The target is a bacterial DUF86 domain-containing protein, or possibly one domain of it. The site is a mostly helical surface with a short loop, and the binder is a 112-residue nanobody (VHH).

Target sequence: MPRETLKRIDILRHELKALRYILEHYHRGKLPTEEVPSREDFQSEQGRLIYDVICGAASRGAADQAISRLELEDVDVESFLRLGGEYYHAYPALIRERAAAIRSGALKVESS

Starting nanobody: EVQLVESGGGLVQAGGSLRLSCVASGITLSGRVLAWYRQPPGNERDWVATIGESYTIYADSVKGRFTVSRDNAKNTLYLQMNSLEPEDTATYYCWDAKSKIWGQGTLVTVSS

The predicted pose of the binder on its target:
Amino acid sequence: MPRETLKRIDILRHELKALRYILEHYHRGKLPTEEVPSREDFQSEQGRLIYDVICGAASRGAADQAISRLELEDVDVESFLRLGGEYYHAYPALIRERAAAIRSGALKVESS
Amino acid sequence: EVQLVESGGGLVQAGGSLRLSCVASGITLSGRVLAWYRQPPGNERDWVATIGESYTIYADSVKGRFTVSRDNAKNTLYLQMNSLEPEDTATYYCWDAKSKIWGQGTLVTVSS
């Protein structure tokens, strides 16, 4: 059975959905630690940077401002900030599971 | 015990410069996401700048005038503030994202 090969743009799109959910909930109170992906679970450079900015902000307002200042390839930060984060509750787990499958070799990422 | 101690605040005329310091103890600043915030009199604490391992981000109101940096050997975070304006009057705080600890603050007053 051939192994599934992931496209980089699809990885980024899924990571943005996960990050939008994290942004919605991270500063409201405790987001359960086991439900938040680690930085290393994100495969895209853009996803890792947005993750760092969210977790590096003291408040939602600070996170929103810092994200709005990012200039990232293939990411429209204004569109990202407008996404309805509550609809993406399943994506943080998807990112963790996908990262584990990539580390084990069960999934491959397309070559650049 | 983890502590962040800000210093370098004072009274300065508009157009002047100041450099703020934030000395850390009980943690090592290398590789951390650190930030400066400020609280103008009678207002909420506002984000100023963030420094991570490979990036810096500035609020619109300070970009081009303020520079955040760190000296890992001295375990110190800096904020160089140039072209100061009366609107920059505030208590300035440093913040460590990982420990979620604030410094005690240093007052900057910019007179016209």

Every structure and binding effect here is computed, and nothing has been measured. Numbering runs sequentially along each chain, without an antibody scheme.

In the starting model, the nanobody's V33, Y37, W95, A97 and W102 cover the target's G56, A57 and A58, and Y37 also touches target A62. Framework W47 lies across target A62, Q65, A66 and R69, while framework D60 forms a salt bridge with R69. CDR2 adds contacts along the helices, and CDR3 reaches target Y26. Each mutant is built on and compared with the baseline, meaning the best design so far.

## Mutant 1: Y55W

Y55, in the nanobody's CDR2, rests against target L49 and D52. With tryptophan here, the predicted result is a large loss of binding relative to the baseline.

The nanobody settles into a different pose, with W55 against target D52, V53 and G56. The larger indole probably cannot sit where the tyrosine ring does.

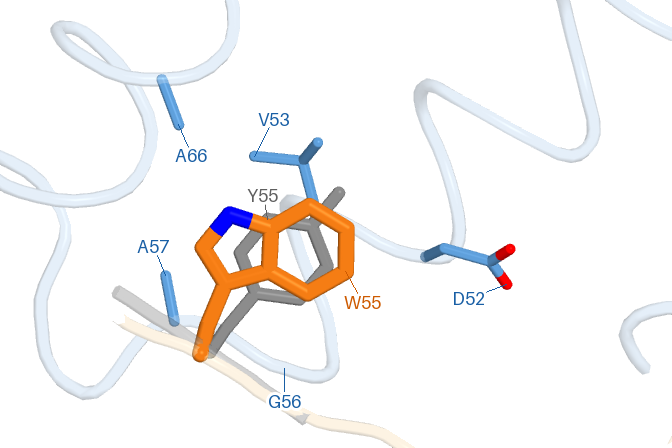
Y55W near target D52, V53 and G56, with the old binder laid onto the new pose, the old side chain in gray, the new one in orange and target residues in blue. Only one of the repeated predictions is pictured each time, with dashes for its possible hydrogen bonds; only those that persist from model to model count as bonds in the text.

## Mutant 2: K100S

K100 in CDR3 hydrogen-bonds to target Y26. Putting serine in its place loosens the predicted grip considerably.

No reliable binding pose emerges. Serine is probably too short to reach Y26, though the substitution also removes a positive charge, and either could matter.

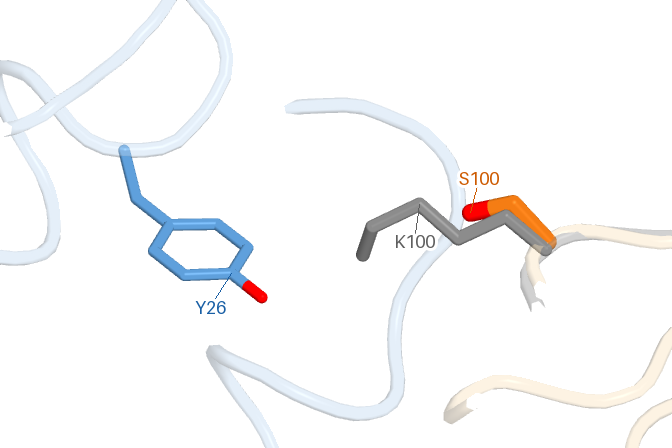
K100S beside target Y26, with the mutant laid onto the baseline pose.

## Mutant 3: I57L

Consider I57L in CDR2, where isoleucine touches only target A66. Predicted affinity rises, and this mutant becomes the baseline.

L57 keeps A66 and also reaches target R69 and L70. Nearby, the nanobody's Y55 trades its contact with target D52 for one with V53. Leucine is the same size as isoleucine but branches farther from the backbone, which likely fits it better against L70 and the aliphatic stem of R69.

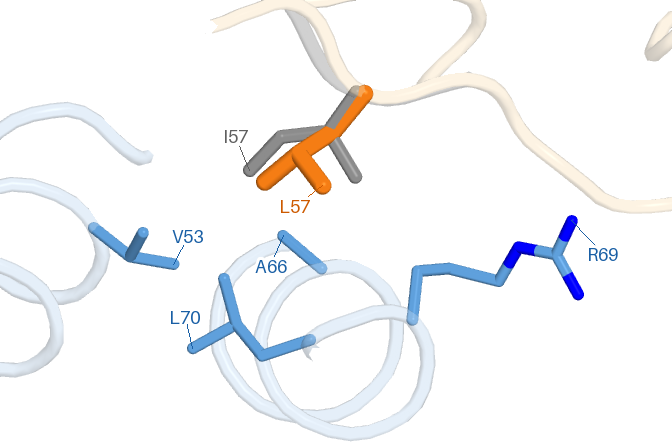
I57L among target V53, A66, R69 and L70.

## Mutant 4: Y55H/A97S

The nanobody's Y55 now lies on target L49 and V53, and A97 in CDR3 sits against target G56. In the prediction, this pair of substitutions hurts binding badly.

The complex has no dependable pose. Both changes make a hydrophobic contact more polar, which may be costly, but their effects cannot be separated.

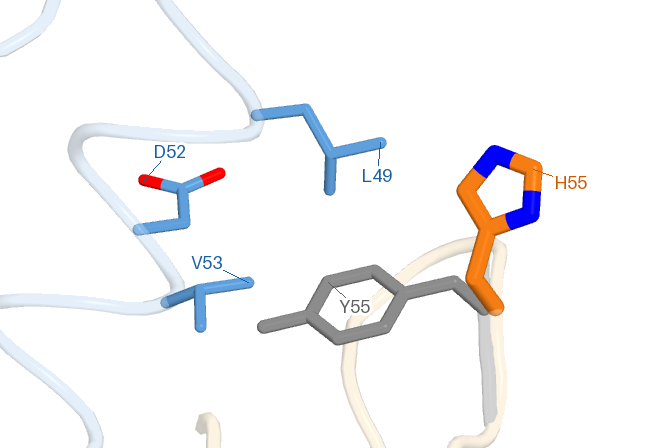
Y55H near target L49, D52 and V53, with the mutant laid onto the baseline pose.

## Mutant 5: Y55R/Y58S

Both positions are in CDR2, where Y55 covers target L49 and V53 and the backbone of Y58 hydrogen-bonds to target R69. Introducing arginine and serine is expected to lower binding sharply.

The nanobody cannot be placed with confidence. A flexible, charged arginine seems a poor partner for leucine and valine. Serine could in principle keep a backbone bond, but its share of the loss is unknown.

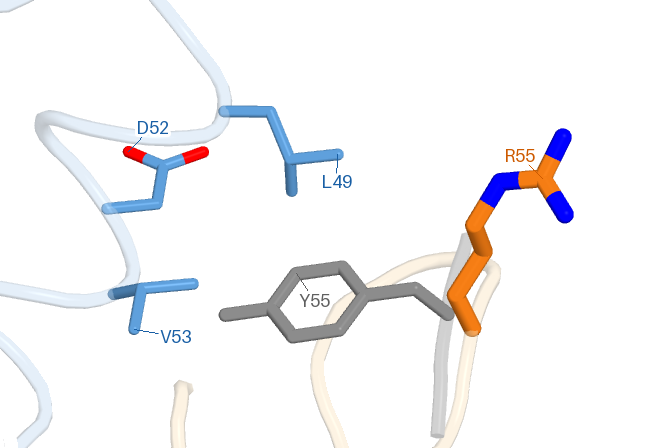
Y55R near target L49, D52 and V53, superimposed on the baseline pose.

## Mutant 6: W95M

W95 in CDR3 spans target G56, A57 and A58. With methionine, modelled binding deteriorates greatly.

No convincing pose remains. Glycine and alanine leave an exposed, shallow surface that a broad ring can cover well. Methionine is hydrophobic too, but probably too narrow and flexible for the job.

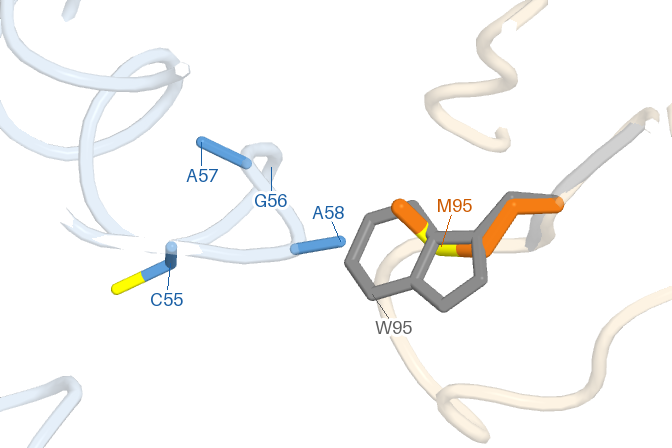
W95M by target C55, G56, A57 and A58, with the mutant laid onto the baseline pose.

## Mutant 7: S99E/K100N

In CDR3, S99 has no consistent target contact, while K100 bonds to target Y26. The computed result for the double mutant is a large loss against the baseline.

Its placement on the target is uncertain. The loop loses a long hydrogen-bond donor and becomes more negative, and this mutant alone cannot say which matters.

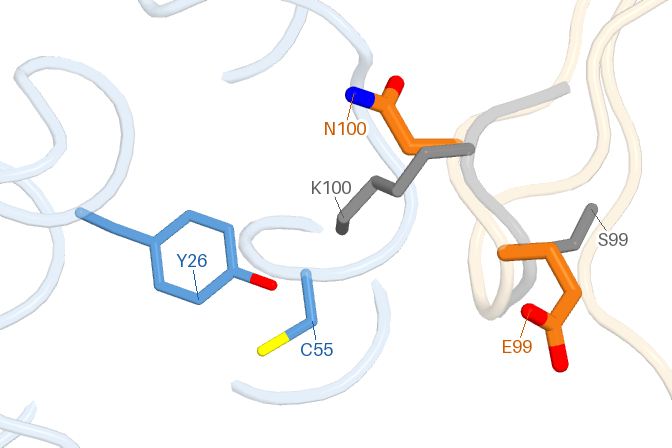
S99E/K100N near target Y26 and C55, superimposed on the baseline pose.

## Mutant 8: K100N

Here the lysine that reaches target Y26 is replaced while the nanobody's S99 stays. Grafting K100N alone onto the baseline greatly weakens its predicted hold.

Again there is no trustworthy pose, so S99E is not needed to explain the previous loss. Asparagine can donate hydrogen bonds but, like serine, lacks lysine's length and charge.

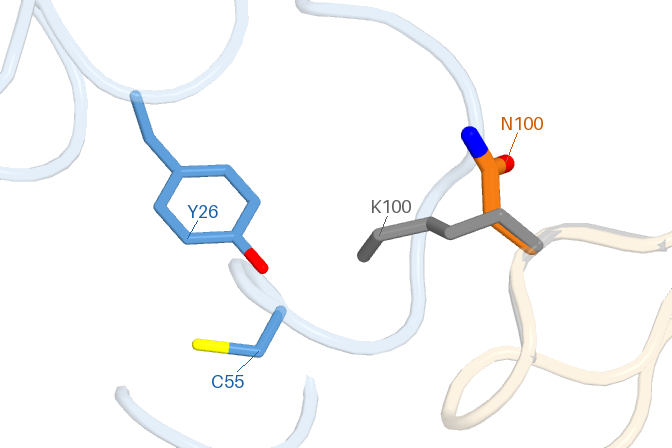
K100N near target Y26 and C55, with the mutant laid onto the baseline pose.

## Mutant 9: L57I/K98E

Take L57I, which reverts the residue touching target A66, R69 and L70, together with K98E at a CDR3 position with no lasting contact. Predicted affinity falls far below the baseline.

No pose is well supported. The reversion presumably gives up leucine's extra packing, but the starting design has a defined interface with isoleucine, so the charge reversal is also suspect. The contacts do not show why.

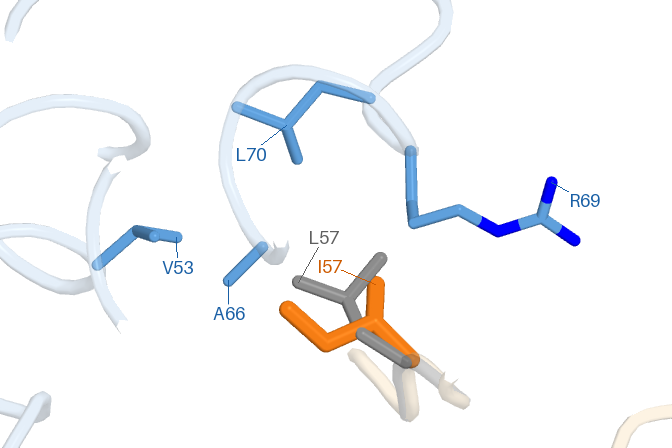
L57I among target V53, A66, R69 and L70, superimposed on the baseline pose.

## Mutant 10: K100R

This time the nanobody's lysine, bonded to target Y26, becomes another long, positive residue. The substitution seems very harmful to modelled binding.

The complex lacks a reliable pose, so keeping the charge is not enough. Arginine's broad guanidinium group may fit less well than lysine's compact amine, though no contact confirms this.

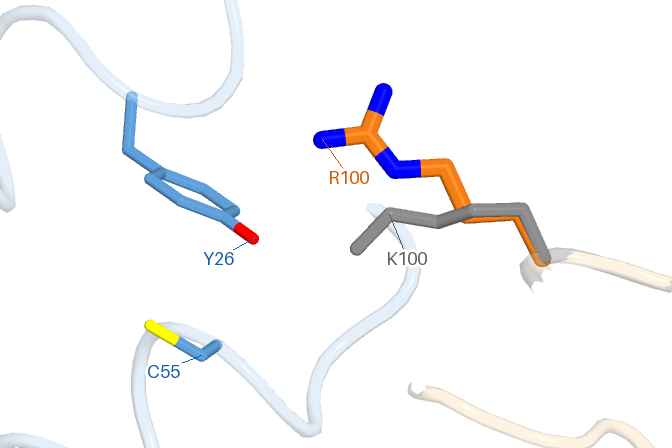
K100R near target Y26 and C55, with the mutant laid onto the baseline pose.

## Mutant 11: L57M

The nanobody's L57 nestles against target A66, R69 and L70. Introducing methionine is predicted to reduce binding severely.

No clear pose is found. Methionine has a similar volume but is unbranched and more flexible, suggesting that shape matters here as well as hydrophobicity.

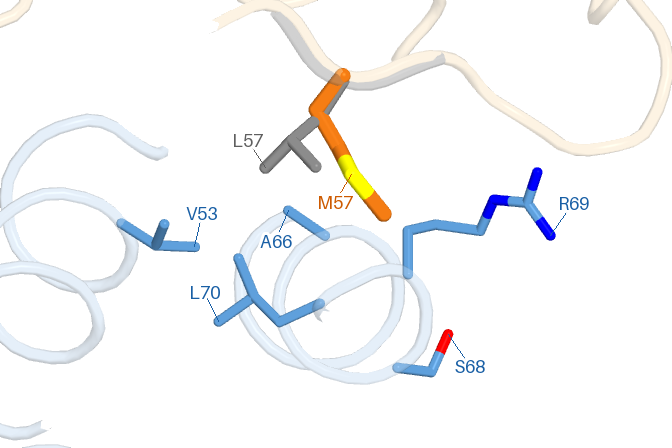
L57M among target V53, A66, R69 and L70, superimposed on the baseline pose.

## Mutant 12: Y55I/L57F

In CDR2, Y55 meets target L49 and V53, and L57 meets target A66, R69 and L70. With both replaced, computed binding drops steeply.

The nanobody has no settled position. Both new residues are hydrophobic, but one site loses a ring and the other gains one. Either change of shape could spoil the fit.

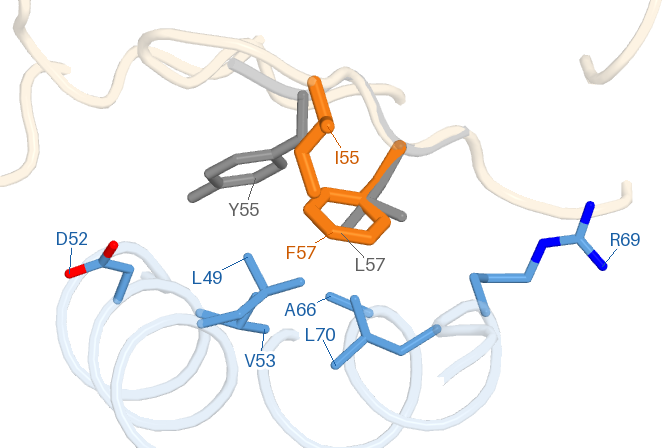
Y55I/L57F near target L49, V53, A66, R69 and L70, with the mutant laid onto the baseline pose.

## Mutant 13: V33G/W95H

V33 in CDR1 touches target G56, which W95 in CDR3 also covers along with A57 and A58. The predicted outcome of shrinking both is a major loss of binding.

The pose changes, and neither G33 nor H95 keeps a consistent target contact. Together they probably strip too much hydrophobic cover from this patch, though neither can be blamed individually.

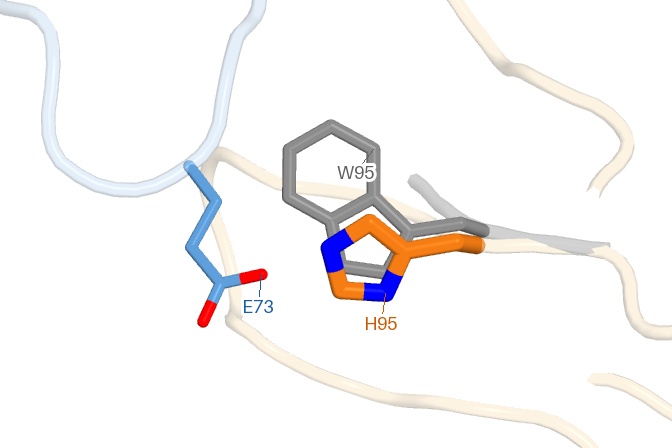
W95H and target E73, with the old binder laid onto the new pose.

## Mutant 14: V33I/Y58N

The nanobody's V33 contacts only target G56, and its Y58 bonds to target R69 through the backbone. Grafting this pair onto the baseline improves its predicted grip, so both substitutions are carried forward.

I33 keeps G56 and adds target D52, plausibly through its extra carbon. N58 retains the backbone bond, which evidently does not require a ring. Neither substitution is tested alone, so the credit cannot be divided.

Elsewhere, the nanobody's K63 now packs against target R69 despite their like charges, and K100 loses its bond to target Y26. That bond is therefore dispensable in this design, and it may not be the whole explanation for the earlier losses at position 100.

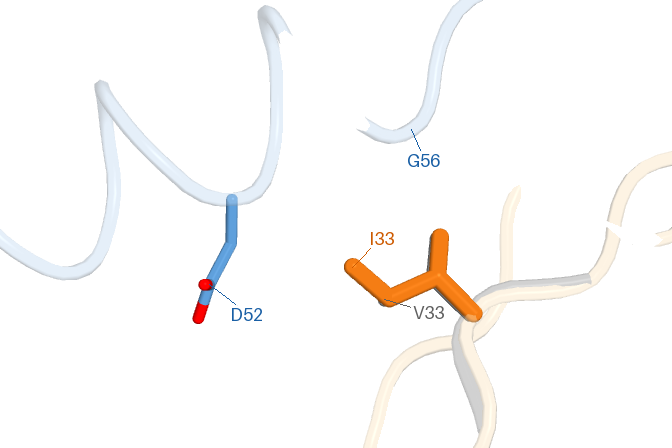
V33I beside target D52 and G56.

## Mutant 15: Y55T

Consider Y55T on the updated baseline, where the tyrosine still lies on target L49 and V53. Predicted affinity is much lower.

No credible pose results. Threonine keeps a hydroxyl but is probably too small to cover both residues. Given the tryptophan result, this position seems to need a ring of about tyrosine's size.

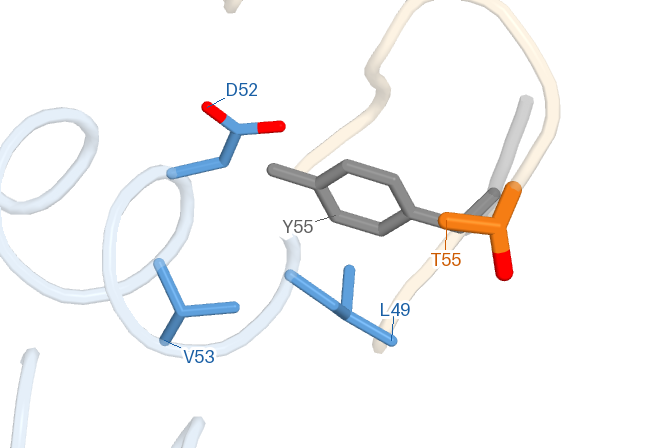
Y55T near target L49, D52 and V53, superimposed on the baseline pose.

## Mutant 16: L57F

Phenylalanine now replaces the leucine on target A66, R69 and L70, with the nanobody's Y55 intact. According to the prediction, it damages binding heavily.

The nanobody shifts to another pose in which F57 has no steady partner. The rigid ring is likely too bulky for leucine's space, which may also have contributed to the Y55I/L57F loss.

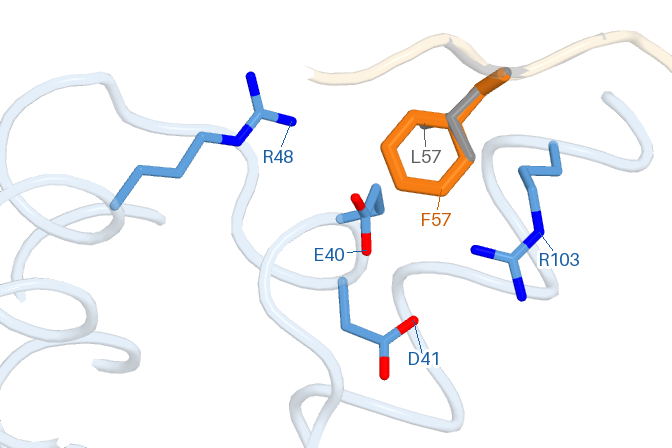
L57F with target E40, D41, R48 and R103, the old binder laid onto the new pose.

## Mutant 17: I33L

I33 in CDR1 sits against target D52 and G56. Introducing its isomer leucine is expected to cut binding drastically.

The pose becomes unreliable. Valine and isoleucine both branch at the beta carbon, which may suit the local strand and packing. The same swap that helps at nanobody position 57 hurts here.

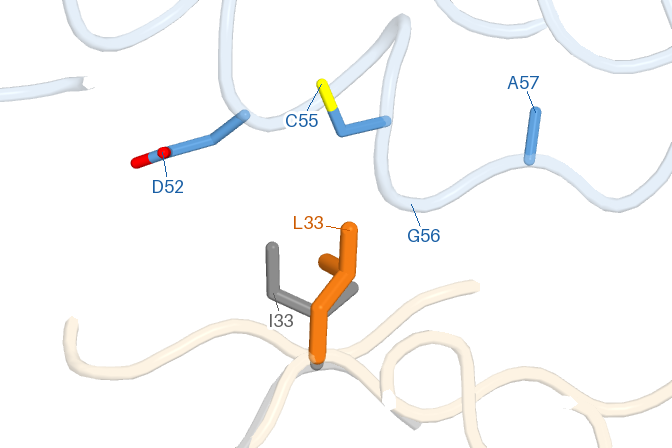
I33L near target D52, C55, G56 and A57, with the mutant laid onto the baseline pose.

## Mutant 18: I33K/L57H

The nanobody's I33 contacts target D52 and G56, and its L57 contacts target A66, R69 and L70. With lysine and histidine, modelled binding is far worse than the baseline.

In a different pose, K33 touches target L70, while H57 lies against target Y51, D52 and C55 and hydrogen-bonds to D52. These new contacts apparently do not make up for the original hydrophobic packing, and either substitution could drive the move.

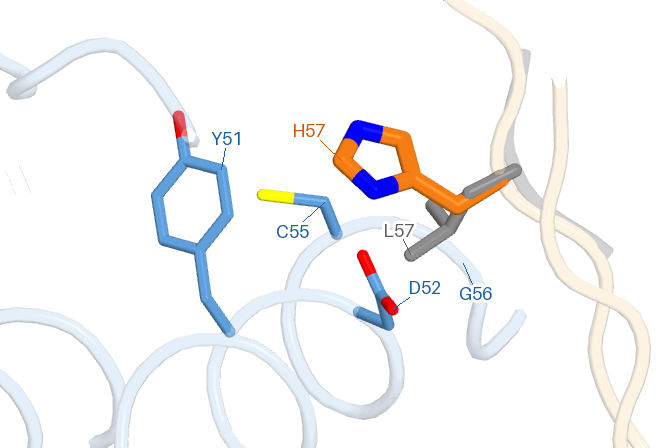
L57H near target Y51, D52, C55 and G56, with the old binder laid onto the new pose.

## The resulting design

The best design overall is mutant 14, which carries V33I/I57L/Y58N. It is predicted to bind better than the start, and its interface is modelled with confidence.

Final nanobody: EVQLVESGGGLVQAGGSLRLSCVASGITLSGRILAWYRQPPGNERDWVATIGESYTLNADSVKGRFTVSRDNAKNTLYLQMNSLEPEDTATYYCWDAKSKIWGQGTLVTVSS

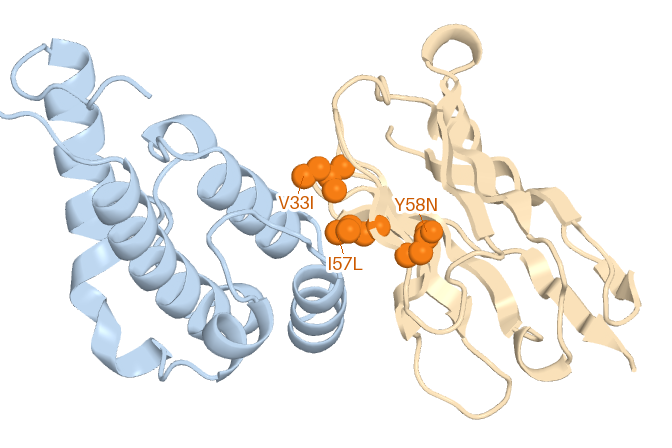
The whole final complex, with the target in pale blue, the binder in pale orange and side chains that differ from the start as orange spheres.

The predictions favor broad, nonpolar cover for the target's G56, A57 and A58, supplied by the nanobody's W95 with Y37, A97 and W102. Beside them, they favor a beta-branched residue at position 33, with isoleucine also reaching target D52. In CDR2 they favor tyrosine at 55 against target L49 and V53, and leucine at 57 against target A66, R69 and L70.

Target R69 is a hub, meeting the nanobody's W47, L57 and K63, the backbone of N58 and the negative charge of D60. Position 58 accepts tyrosine or asparagine. Framework Y37, W47, D60, K63 and W102 are never varied, so their roles rest on modelled contacts alone.

The predictions argue against shrinking W95, resizing Y55, or putting polar, bulkier or differently branched residues at 33 and 57. They also favor keeping K100, although its bond to target Y26 is absent from the final model, and suggest caution with acidic substitutions in CDR3, which are tested only in pairs. Above all they favor an exact fit, since even conservative swaps can cost this nanobody its predicted pose.